# Nanobody design against a cyclic nucleotide-binding domain

The target is a cyclic nucleotide-binding domain-containing protein from Betaproteobacteria.

Target sequence: MWILSLLKPDPPLASHFMPGKIHHVPAGCALFEEGDAGDTMYILTHGSAEISSPARAVEPLGPGAIVGELSLVAPGPRPATVKARQDCEFVAVDARSFQDIVRDNPAFALEVMRSLARRLPATPQG

Starting nanobody, numbered sequentially: QVQLVESGGGLVQVGGSLRLSCVVSGSSLPFGLRGWYRQAPGKRREMVADITFGGSANYAGSVKGRFTISRDNAKKTSYLQMNNVKPEDTGVYYCRLGFASDYWGQGTQVTVSS

Backbone model:
């Protein structure tokens, strides 16, 4: 248990969302770009976006899409760009938040693994 | 399996208030768009309100200022607070969860009487 989590009690949940985990990205702006350092994944919760990389054609993204999951597992440069097509809301999920979500929702781990599997490169770069 | 169960419907007098609740059960993630729709007899289902995980709410023009949508993500519950109700608010109210798939409740009747 992190000492910082003990020092900042959660607000009442009845009408609150967890501030600081919500990322708003205006239309035309990038959530992140290929090559950016990263260790956090995101879930698209509102709006529409697209993901692209040199190895893959542009893939449209709707609410429910998981992005950046590789960098969550293996922190490092982003392998793709995620750009908002319209104003978007994303939930940021760092490694600690991921563990908390999985503890309460074990099926979430499978959803992340499916997203990873769908986005694996067909051939590793040599 | 994901199930949505509405509650709180019933008879309410014109100008009164009613709060609808929608609980999601099953292995659903809390991140989906939560919505409320309604259908009067002989009419098409129409959007009443929806709210994102981050709390951005949207309302039909006919209910703006009178109805408030909210959500409690820990309880997997959304709420529709209906204030100053009018006869045209009568109908079956359905909750919606939209994430990877759309899920709908079975509906709860709201009847506004004079």
């Amino acid at each position: 248990m992190w000492i910082l989590s003990l020092l900042k009690p959660d607000p009442p949940l009845a009408s609150h969302f967890m501030p600081g985990k919500i990322h708003h990205v205006p239309a035309g702006c990038a959530l992140f770009e290929e090559g950016d350092a990263g260790d956090t994944m995101y879930i698209l919760t509102h709006g529409s976006a697209e993901i692209s990389s040199p190895a893959r054609a542009v893939e449209p993204l709707g609410p429910g899409a998981i992005v950046g999951e590789l960098s969550l597992v293996a922190p490092g440069p982003r392998p793709a760009t995620v750009k908002a097509r319209q104003d978007c809301e994303f939930v940021a999920v760092d490694a600690r938040s991921f563990q908390d979500i999985v503890r309460d929702n074990p099926a979430f781990a499978l959803e992340v693994m499916r997203s990873l599997a769908r986005r694996l490169p067909a051939t590793p770069q040599g | 399996q994901v199930q949505l169960v509405e509650s709180g419907g019933g008879l309410v007098q014109v100008g009164g208030s009613l709060r609808l609740s929608c609980v999601v059960s099953g292995s659903s993630l809390p991140f989906g768009l939560r919505g409320w729709y309604r259908q009067a007899p002989g009419k098409r289902r129409e959007m009443v309100a929806d709210i994102t995980f981050g709390g951005s709410a949207n309302y039909a023009g006919s209910v703006k200022g009178r109805f408030t949508i909210s959500r409690d993500n820990a309880k997997k519950t959304s709420y529709l607070q209906m204030n100053n109700v009018k006869p045209e608010d009568t109908g079956v109210y359905y909750c919606r969860l939209g994430f990877a798939s759309d899920y709908w409740g079975q509906g709860t009747q709201v009847t506004v009487s004079s």

Every structure here is a computed model, and every binding outcome is a prediction rather than a measurement.

## The CDR2 tip and CDR3

Q: What does F53W do in the nanobody's CDR2?

A: It is predicted to be harmful, so the starting design remains the incumbent. F53 rests against target F17, I22, T45 and V91, while the tryptophan variant cannot be placed reliably. The larger ring may not fit this mostly hydrophobic patch.

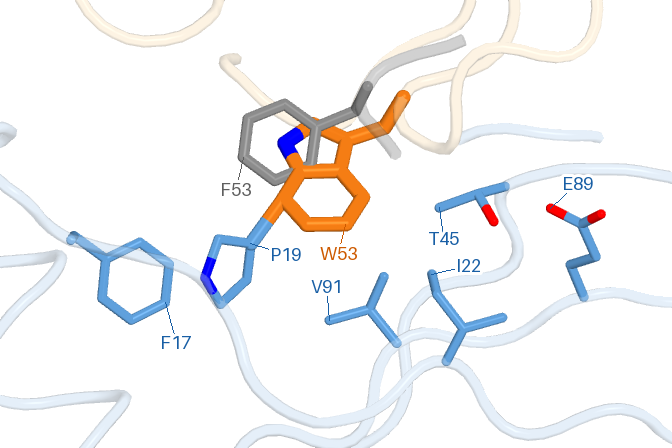
F53W near target F17, I22, T45 and V91, with the old side chain gray, the new one orange and target residues blue. In every panel, a dashed line is a polar contact in that particular model; the text counts only contacts that most of the models share.

Q: How about F53P with S56Y?

A: This variant is expected to be a stronger binder and becomes the incumbent. P53 retains target T45 and V91 but gives up F17 and I22. Where serine only grazed target E89, Y56 lies against P11, H46 and E89. The nanobody shifts, bringing its A100 onto target F108 and its Y103 into a hydrogen bond with target N105, while losing some CDR1 and CDR2 packing. Tyrosine's broad face plausibly helps, but neither substitution is tested alone.

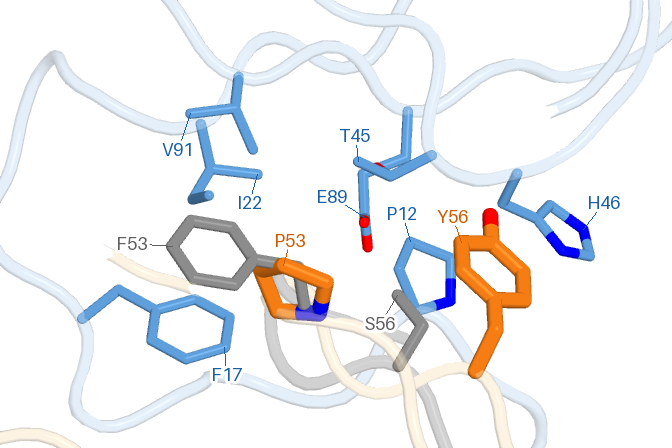
F53P and S56Y with target T45, H46, E89 and V91.

Q: What happens with S101T in CDR3?

A: The prediction is that it is very harmful. Binder S101 has no lasting target contact, yet adding a methyl group leaves the complex without a dependable model. The contacts do not explain why.

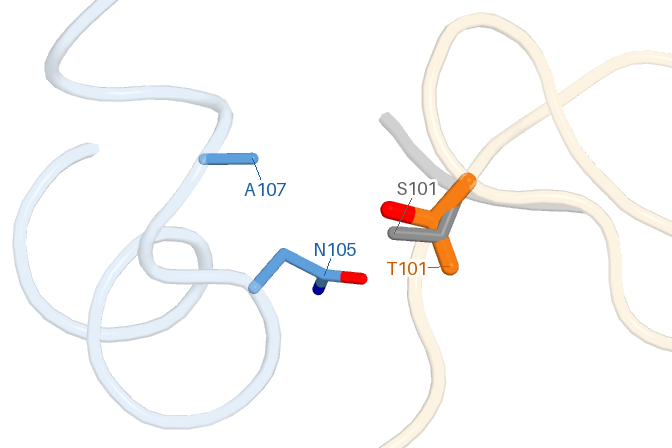
S101T overlaid on the incumbent's pose, near target N105 and A107.

Q: And P53R together with A100Q?

A: A much weaker binder is expected. P53 sits on target T45 and V91, and binder A100 on target F108; the variant finds no convincing placement. Both substitutions put long polar side chains against largely nonpolar surfaces, so either could be responsible.

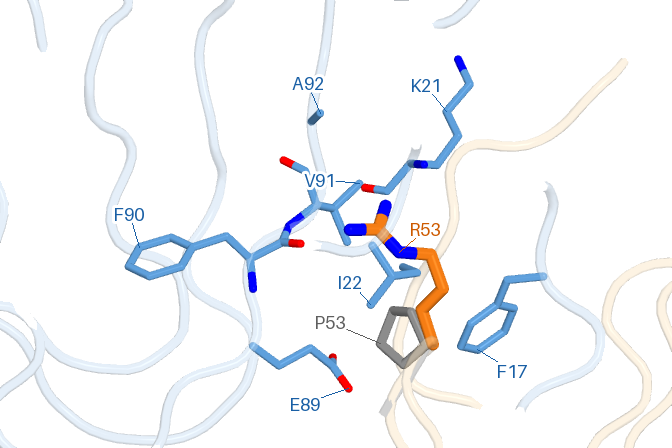
P53R overlaid on the incumbent's pose, near target F17, I22, E89 and V91.

Q: What about P53K alone?

A: Lysine is predicted to be very harmful. Proline's packing against target T45 and V91 gives way to an uncertain binding mode. Although acidic target E89 is nearby, this patch probably suits a compact nonpolar residue better than a flexible, charged one.

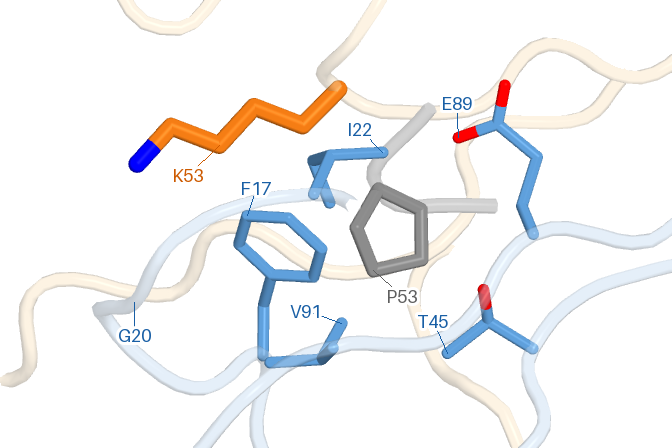
P53K with target I22, T45, E89 and V91.

## The CDR2 turn and neighboring loops

Q: How do P30E, T52A, P53F and G54W fare together?

A: They are expected to make a far weaker binder, with no trustworthy pose. P30 has no regular target contact, but T52 and the G54 backbone both hydrogen-bond to target E89. Alanine removes the hydroxyl, and the two aromatics may crowd the turn where P53 meets target T45 and V91. The individual effects cannot be separated.

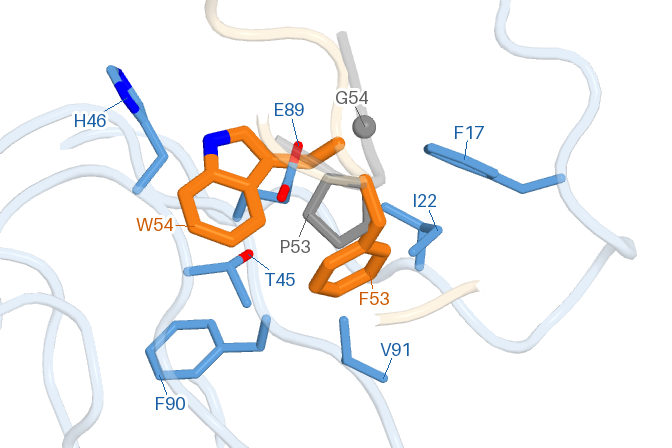
G54W and P53F overlaid on the incumbent's pose, near target I22, T45, E89 and V91.

Q: What comes of S27T, G54L, Y56F and Y103F?

A: This set is predicted to be very harmful, and its placement is unresolved. In the incumbent, S27 brushes target D104, G54 bonds to target E89, Y56 covers target P11, H46 and E89, and Y103 bonds to target N105. Losing the tyrosine hydroxyls or adding bulk at glycine could each matter.

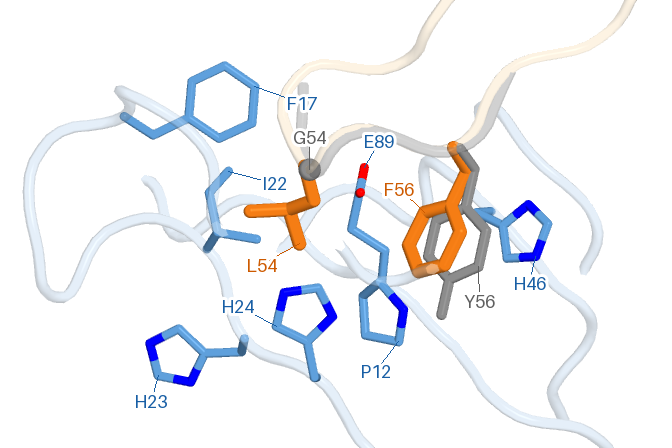
G54L and Y56F overlaid on the incumbent's pose, near target I22, H24, H46 and E89.

Q: What follows from S28G, P30I, F31Q and T52S?

A: The combination is predicted to be helpful and becomes the incumbent. Binder positions 28 and 30 lack persistent target contacts before and after. F31, by now against target F17, M18 and K21, becomes a glutamine on target V91, and S52 preserves the hydrogen bond to target E89.

The pose moves too. Binder Q1 gains a backbone hydrogen bond with target D104, F99 reaches target V91 and A100 meets target I66, while N73 leaves target F17. The gain may come from this reseating, and no single substitution can claim it.

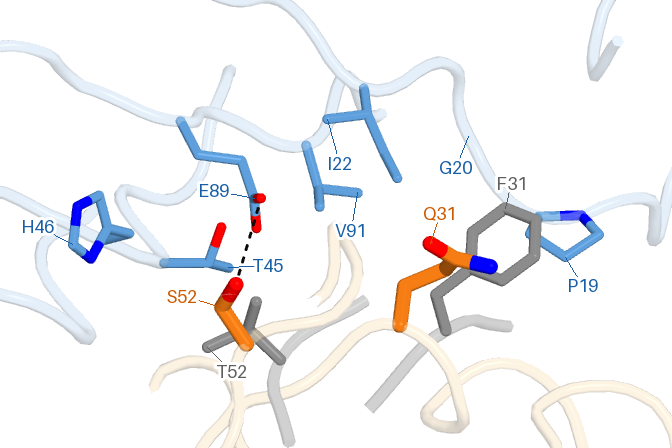
F31Q and T52S with target I22, T45, E89 and V91.

Q: What if S52T and Y56S restore two starting residues?

A: The result is expected to be a much weaker binder. S52 bonds to target E89 and Y56 leans on target H46 and E89, whereas the variant has no reliable pose. Threonine made that bond earlier, so losing the tyrosine ring is the likelier cause, though this is not isolated.

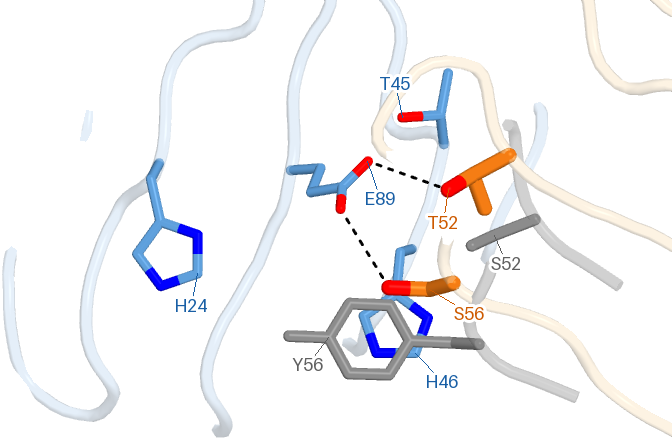
Y56S and S52T with target H24, T45, H46 and E89.

Q: How does the nanobody take S27T, P53W, Y56R and F99Y?

A: Together they are predicted to be very harmful, leaving its position uncertain. They alter S27's hydrogen bond partnership with target D104 and the residues packing at both 53 and 56. They also add a hydroxyl to F99, which nestles among target I43, V91, V93, I101 and F108. Burying a polar group there may be costly, but it is only one suspect.

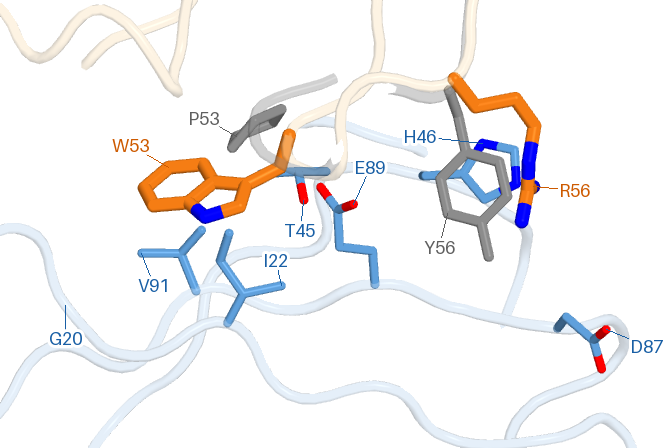
P53W and Y56R overlaid on the incumbent's pose, near target I22, T45, H46 and E89.

Q: What is the effect of S52Y with G54R?

A: Binding is expected to be far weaker. Both original residues hydrogen-bond to target E89, and no credible complex emerges once they are replaced. Arginine could in principle pair with glutamate, but the turn may lack room for such large side chains.

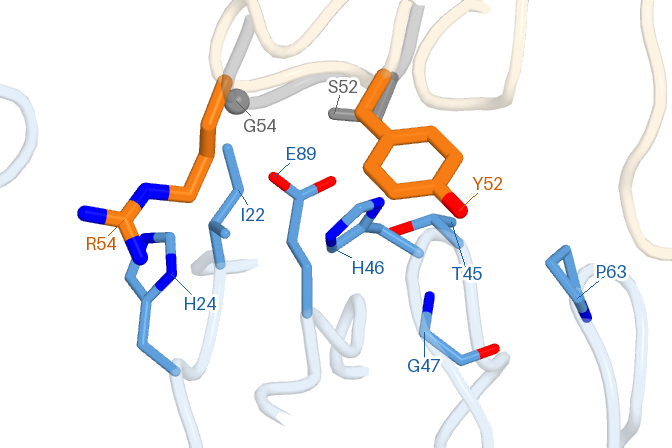
S52Y and G54R overlaid on the incumbent's pose, near target H24, H46 and E89.

## Along CDR1

Q: What does L29N change?

A: It is predicted to be harmful. Neither leucine nor asparagine holds a consistent target contact, yet the nanobody binds in a different pose in the model. Leucine may help shape CDR1, but the contacts offer no direct explanation.

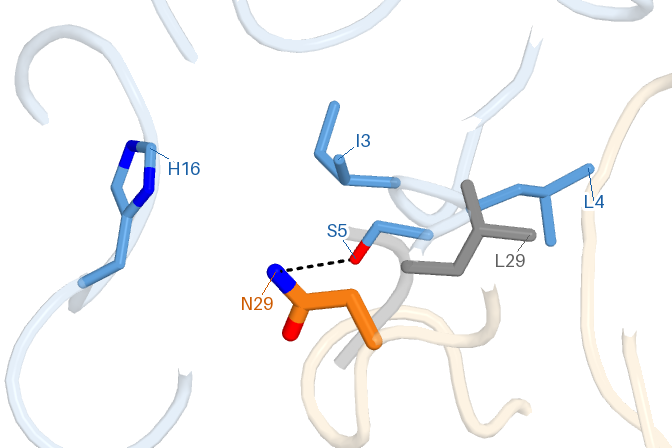
L29N with the old binder overlaid on the new pose, near target I3, L4, S5 and H16.

Q: And L33Y?

A: This variant is expected to be a weaker binder. Leucine only skims target T45, while tyrosine packs against it and hydrogen-bonds to its backbone. However, binder Q1 loses its bond with target D104, and Q31 and F99 both leave target V91. The local gain seems to cost more elsewhere.

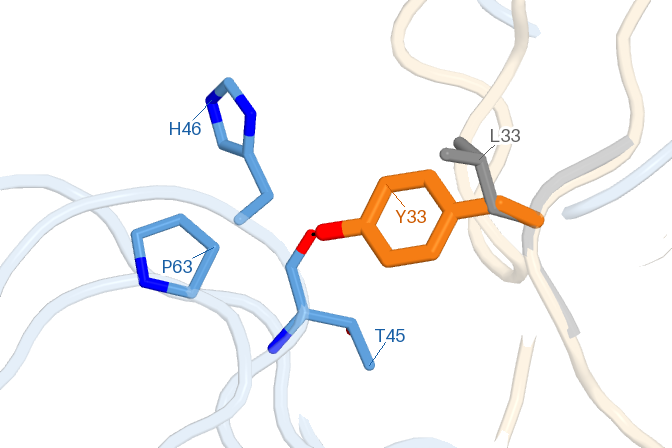
L33Y with the old binder overlaid on the new pose, near target T45, H46 and P63.

Q: How does L29F pair with Y56V?

A: The pair is predicted to be harmful. F29 reaches target I101, where leucine had no stable contact, but V56 keeps only target H46 and loses E89. The lost tyrosine surface may outweigh the new packing, although the phenylalanine could also be unfavorable.

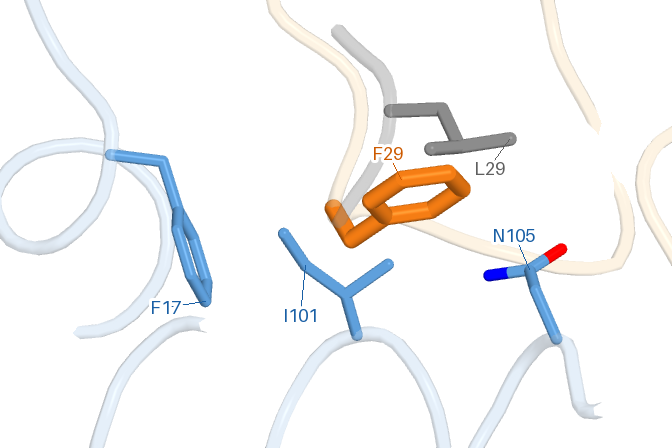
L29F with the old binder overlaid on the new pose, near target F17, I101 and N105.

## CDR2 beside target E89

Q: What do P53F, G54Y, Y56T and S101E do?

A: A far weaker binder is expected, with no well-defined pose. Three substitutions remodel the turn lying on target I22, T45, H46, E89 and V91. The fourth puts a glutamate where binder S101 now touches target E111, so charge repulsion may add to crowding in CDR2.

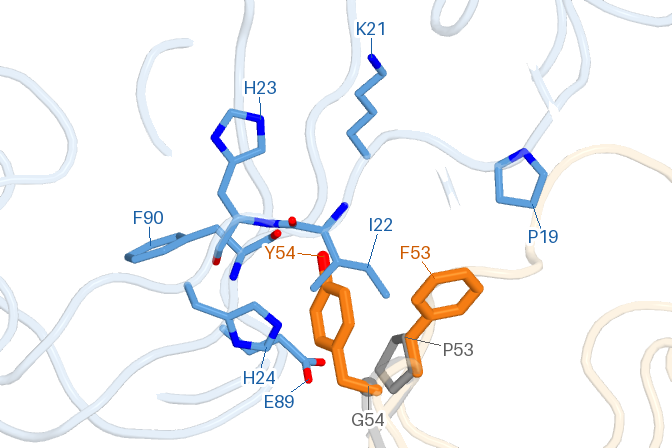
P53F and G54Y overlaid on the incumbent's pose, near target I22, H24 and E89.

Q: What about S52N by itself?

A: It is predicted to be very harmful. Serine hydrogen-bonds to target E89, while the asparagine variant cannot be positioned with confidence. An amide can also donate hydrogen bonds, so the site probably needs the short reach of serine or threonine.

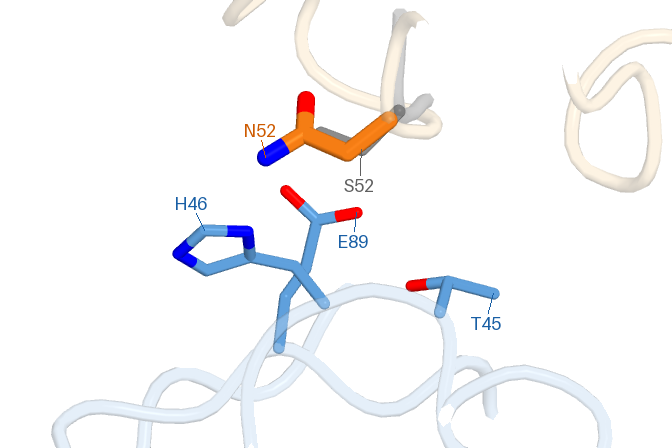
S52N overlaid on the incumbent's pose, near target T45, H46 and E89.

Q: And G54I by itself?

A: It is expected to make a much weaker binder. Glycine's backbone bonds to target E89, and isoleucine leaves no dependable pose. Every replacement tried here is bulky and belongs to a variant that fares badly, suggesting that the turn needs glycine's small size or backbone freedom.

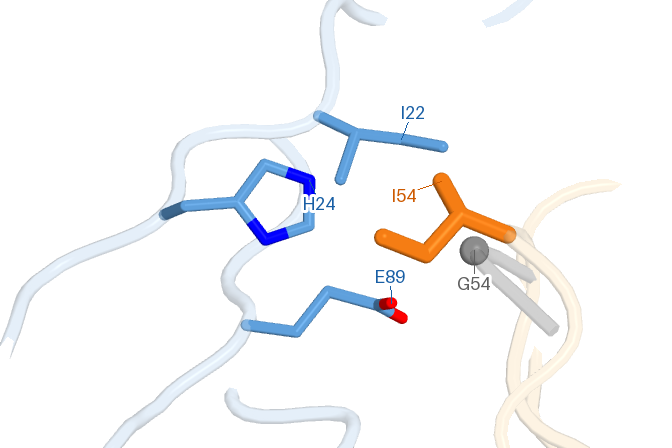
G54I overlaid on the incumbent's pose, near target I22, H24 and E89.

## Along CDR3

Q: What does G98V do?

A: It is predicted to be very helpful, and the variant becomes the incumbent. Glycine has no sustained target contact, and valine only brushes target P63 and G64. However, binder A100 gains a backbone-to-backbone hydrogen bond with target G64. Branched valine may stiffen CDR3 into a shape that presents that backbone.

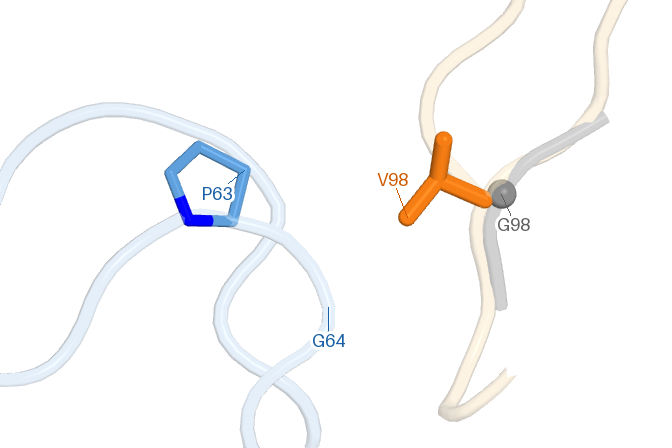
G98V with target P63 and G64.

Q: What happens with R34M and S101T?

A: The pair is predicted to be harmless but brings no clear gain, so the incumbent stays. Binder position 34 has no regular target contact either way, and T101 trades serine's hydrogen bond with target E111 for packing against it. S101T's earlier cost evidently depends on the surrounding design.

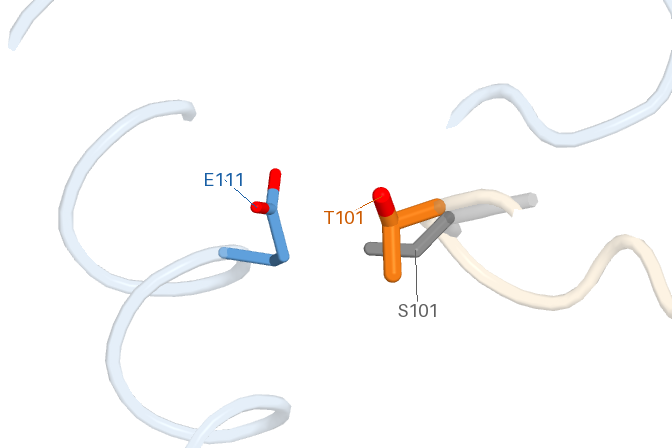
S101T with target E111.

## The whole interface

The best design carries S28G, P30I, F31Q, T52S, F53P, S56Y and G98V. It has a confidently modeled interface and is expected to be a much stronger binder than the start.

Final nanobody: QVQLVESGGGLVQVGGSLRLSCVVSGSGLIQGLRGWYRQAPGKRREMVADISPGGYANYAGSVKGRFTISRDNAKKTSYLQMNNVKPEDTGVYYCRLVFASDYWGQGTQVTVSS

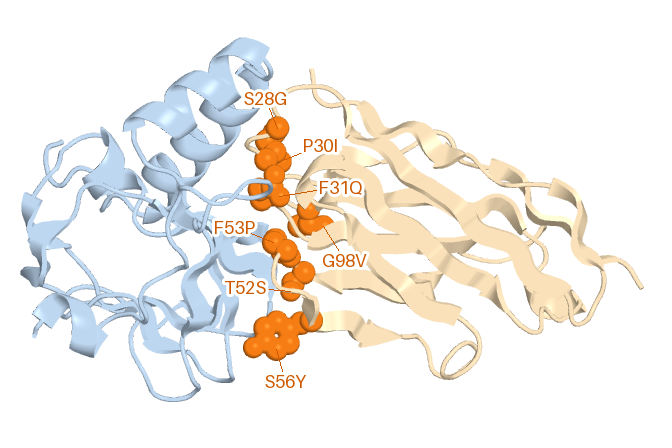
The final complex, with the target pale blue, the binder pale orange and side chains that differ from the start as orange spheres.

Around target E89, the predictions favor a compact CDR2 turn: a small hydroxyl residue at binder 52 and glycine at 54 for hydrogen bonding. Proline at 53 covers target I22, T45 and V91, and tyrosine at 56 spans target H24, H46 and E89.

On the target's hydrophobic patch of I43, V91, V93, I101 and F108, they favor keeping binder F99. Beside it, small A100 meets target I66 and F108 and bonds to the G64 backbone, apparently aided by valine at 98. Around the rim, binder Q1 and V2 bond to target D104 and N105, L29 rests on target I101, Q31 on target M18 and V91, and S101 bonds to target E111.

The predictions disfavor bulk at binder 52 and 54, tryptophan or positive charge at 53, asparagine at 29, and new contacts that displace established ones, as with L33Y. Variants that replace Y56 also fare worse, though always alongside other substitutions.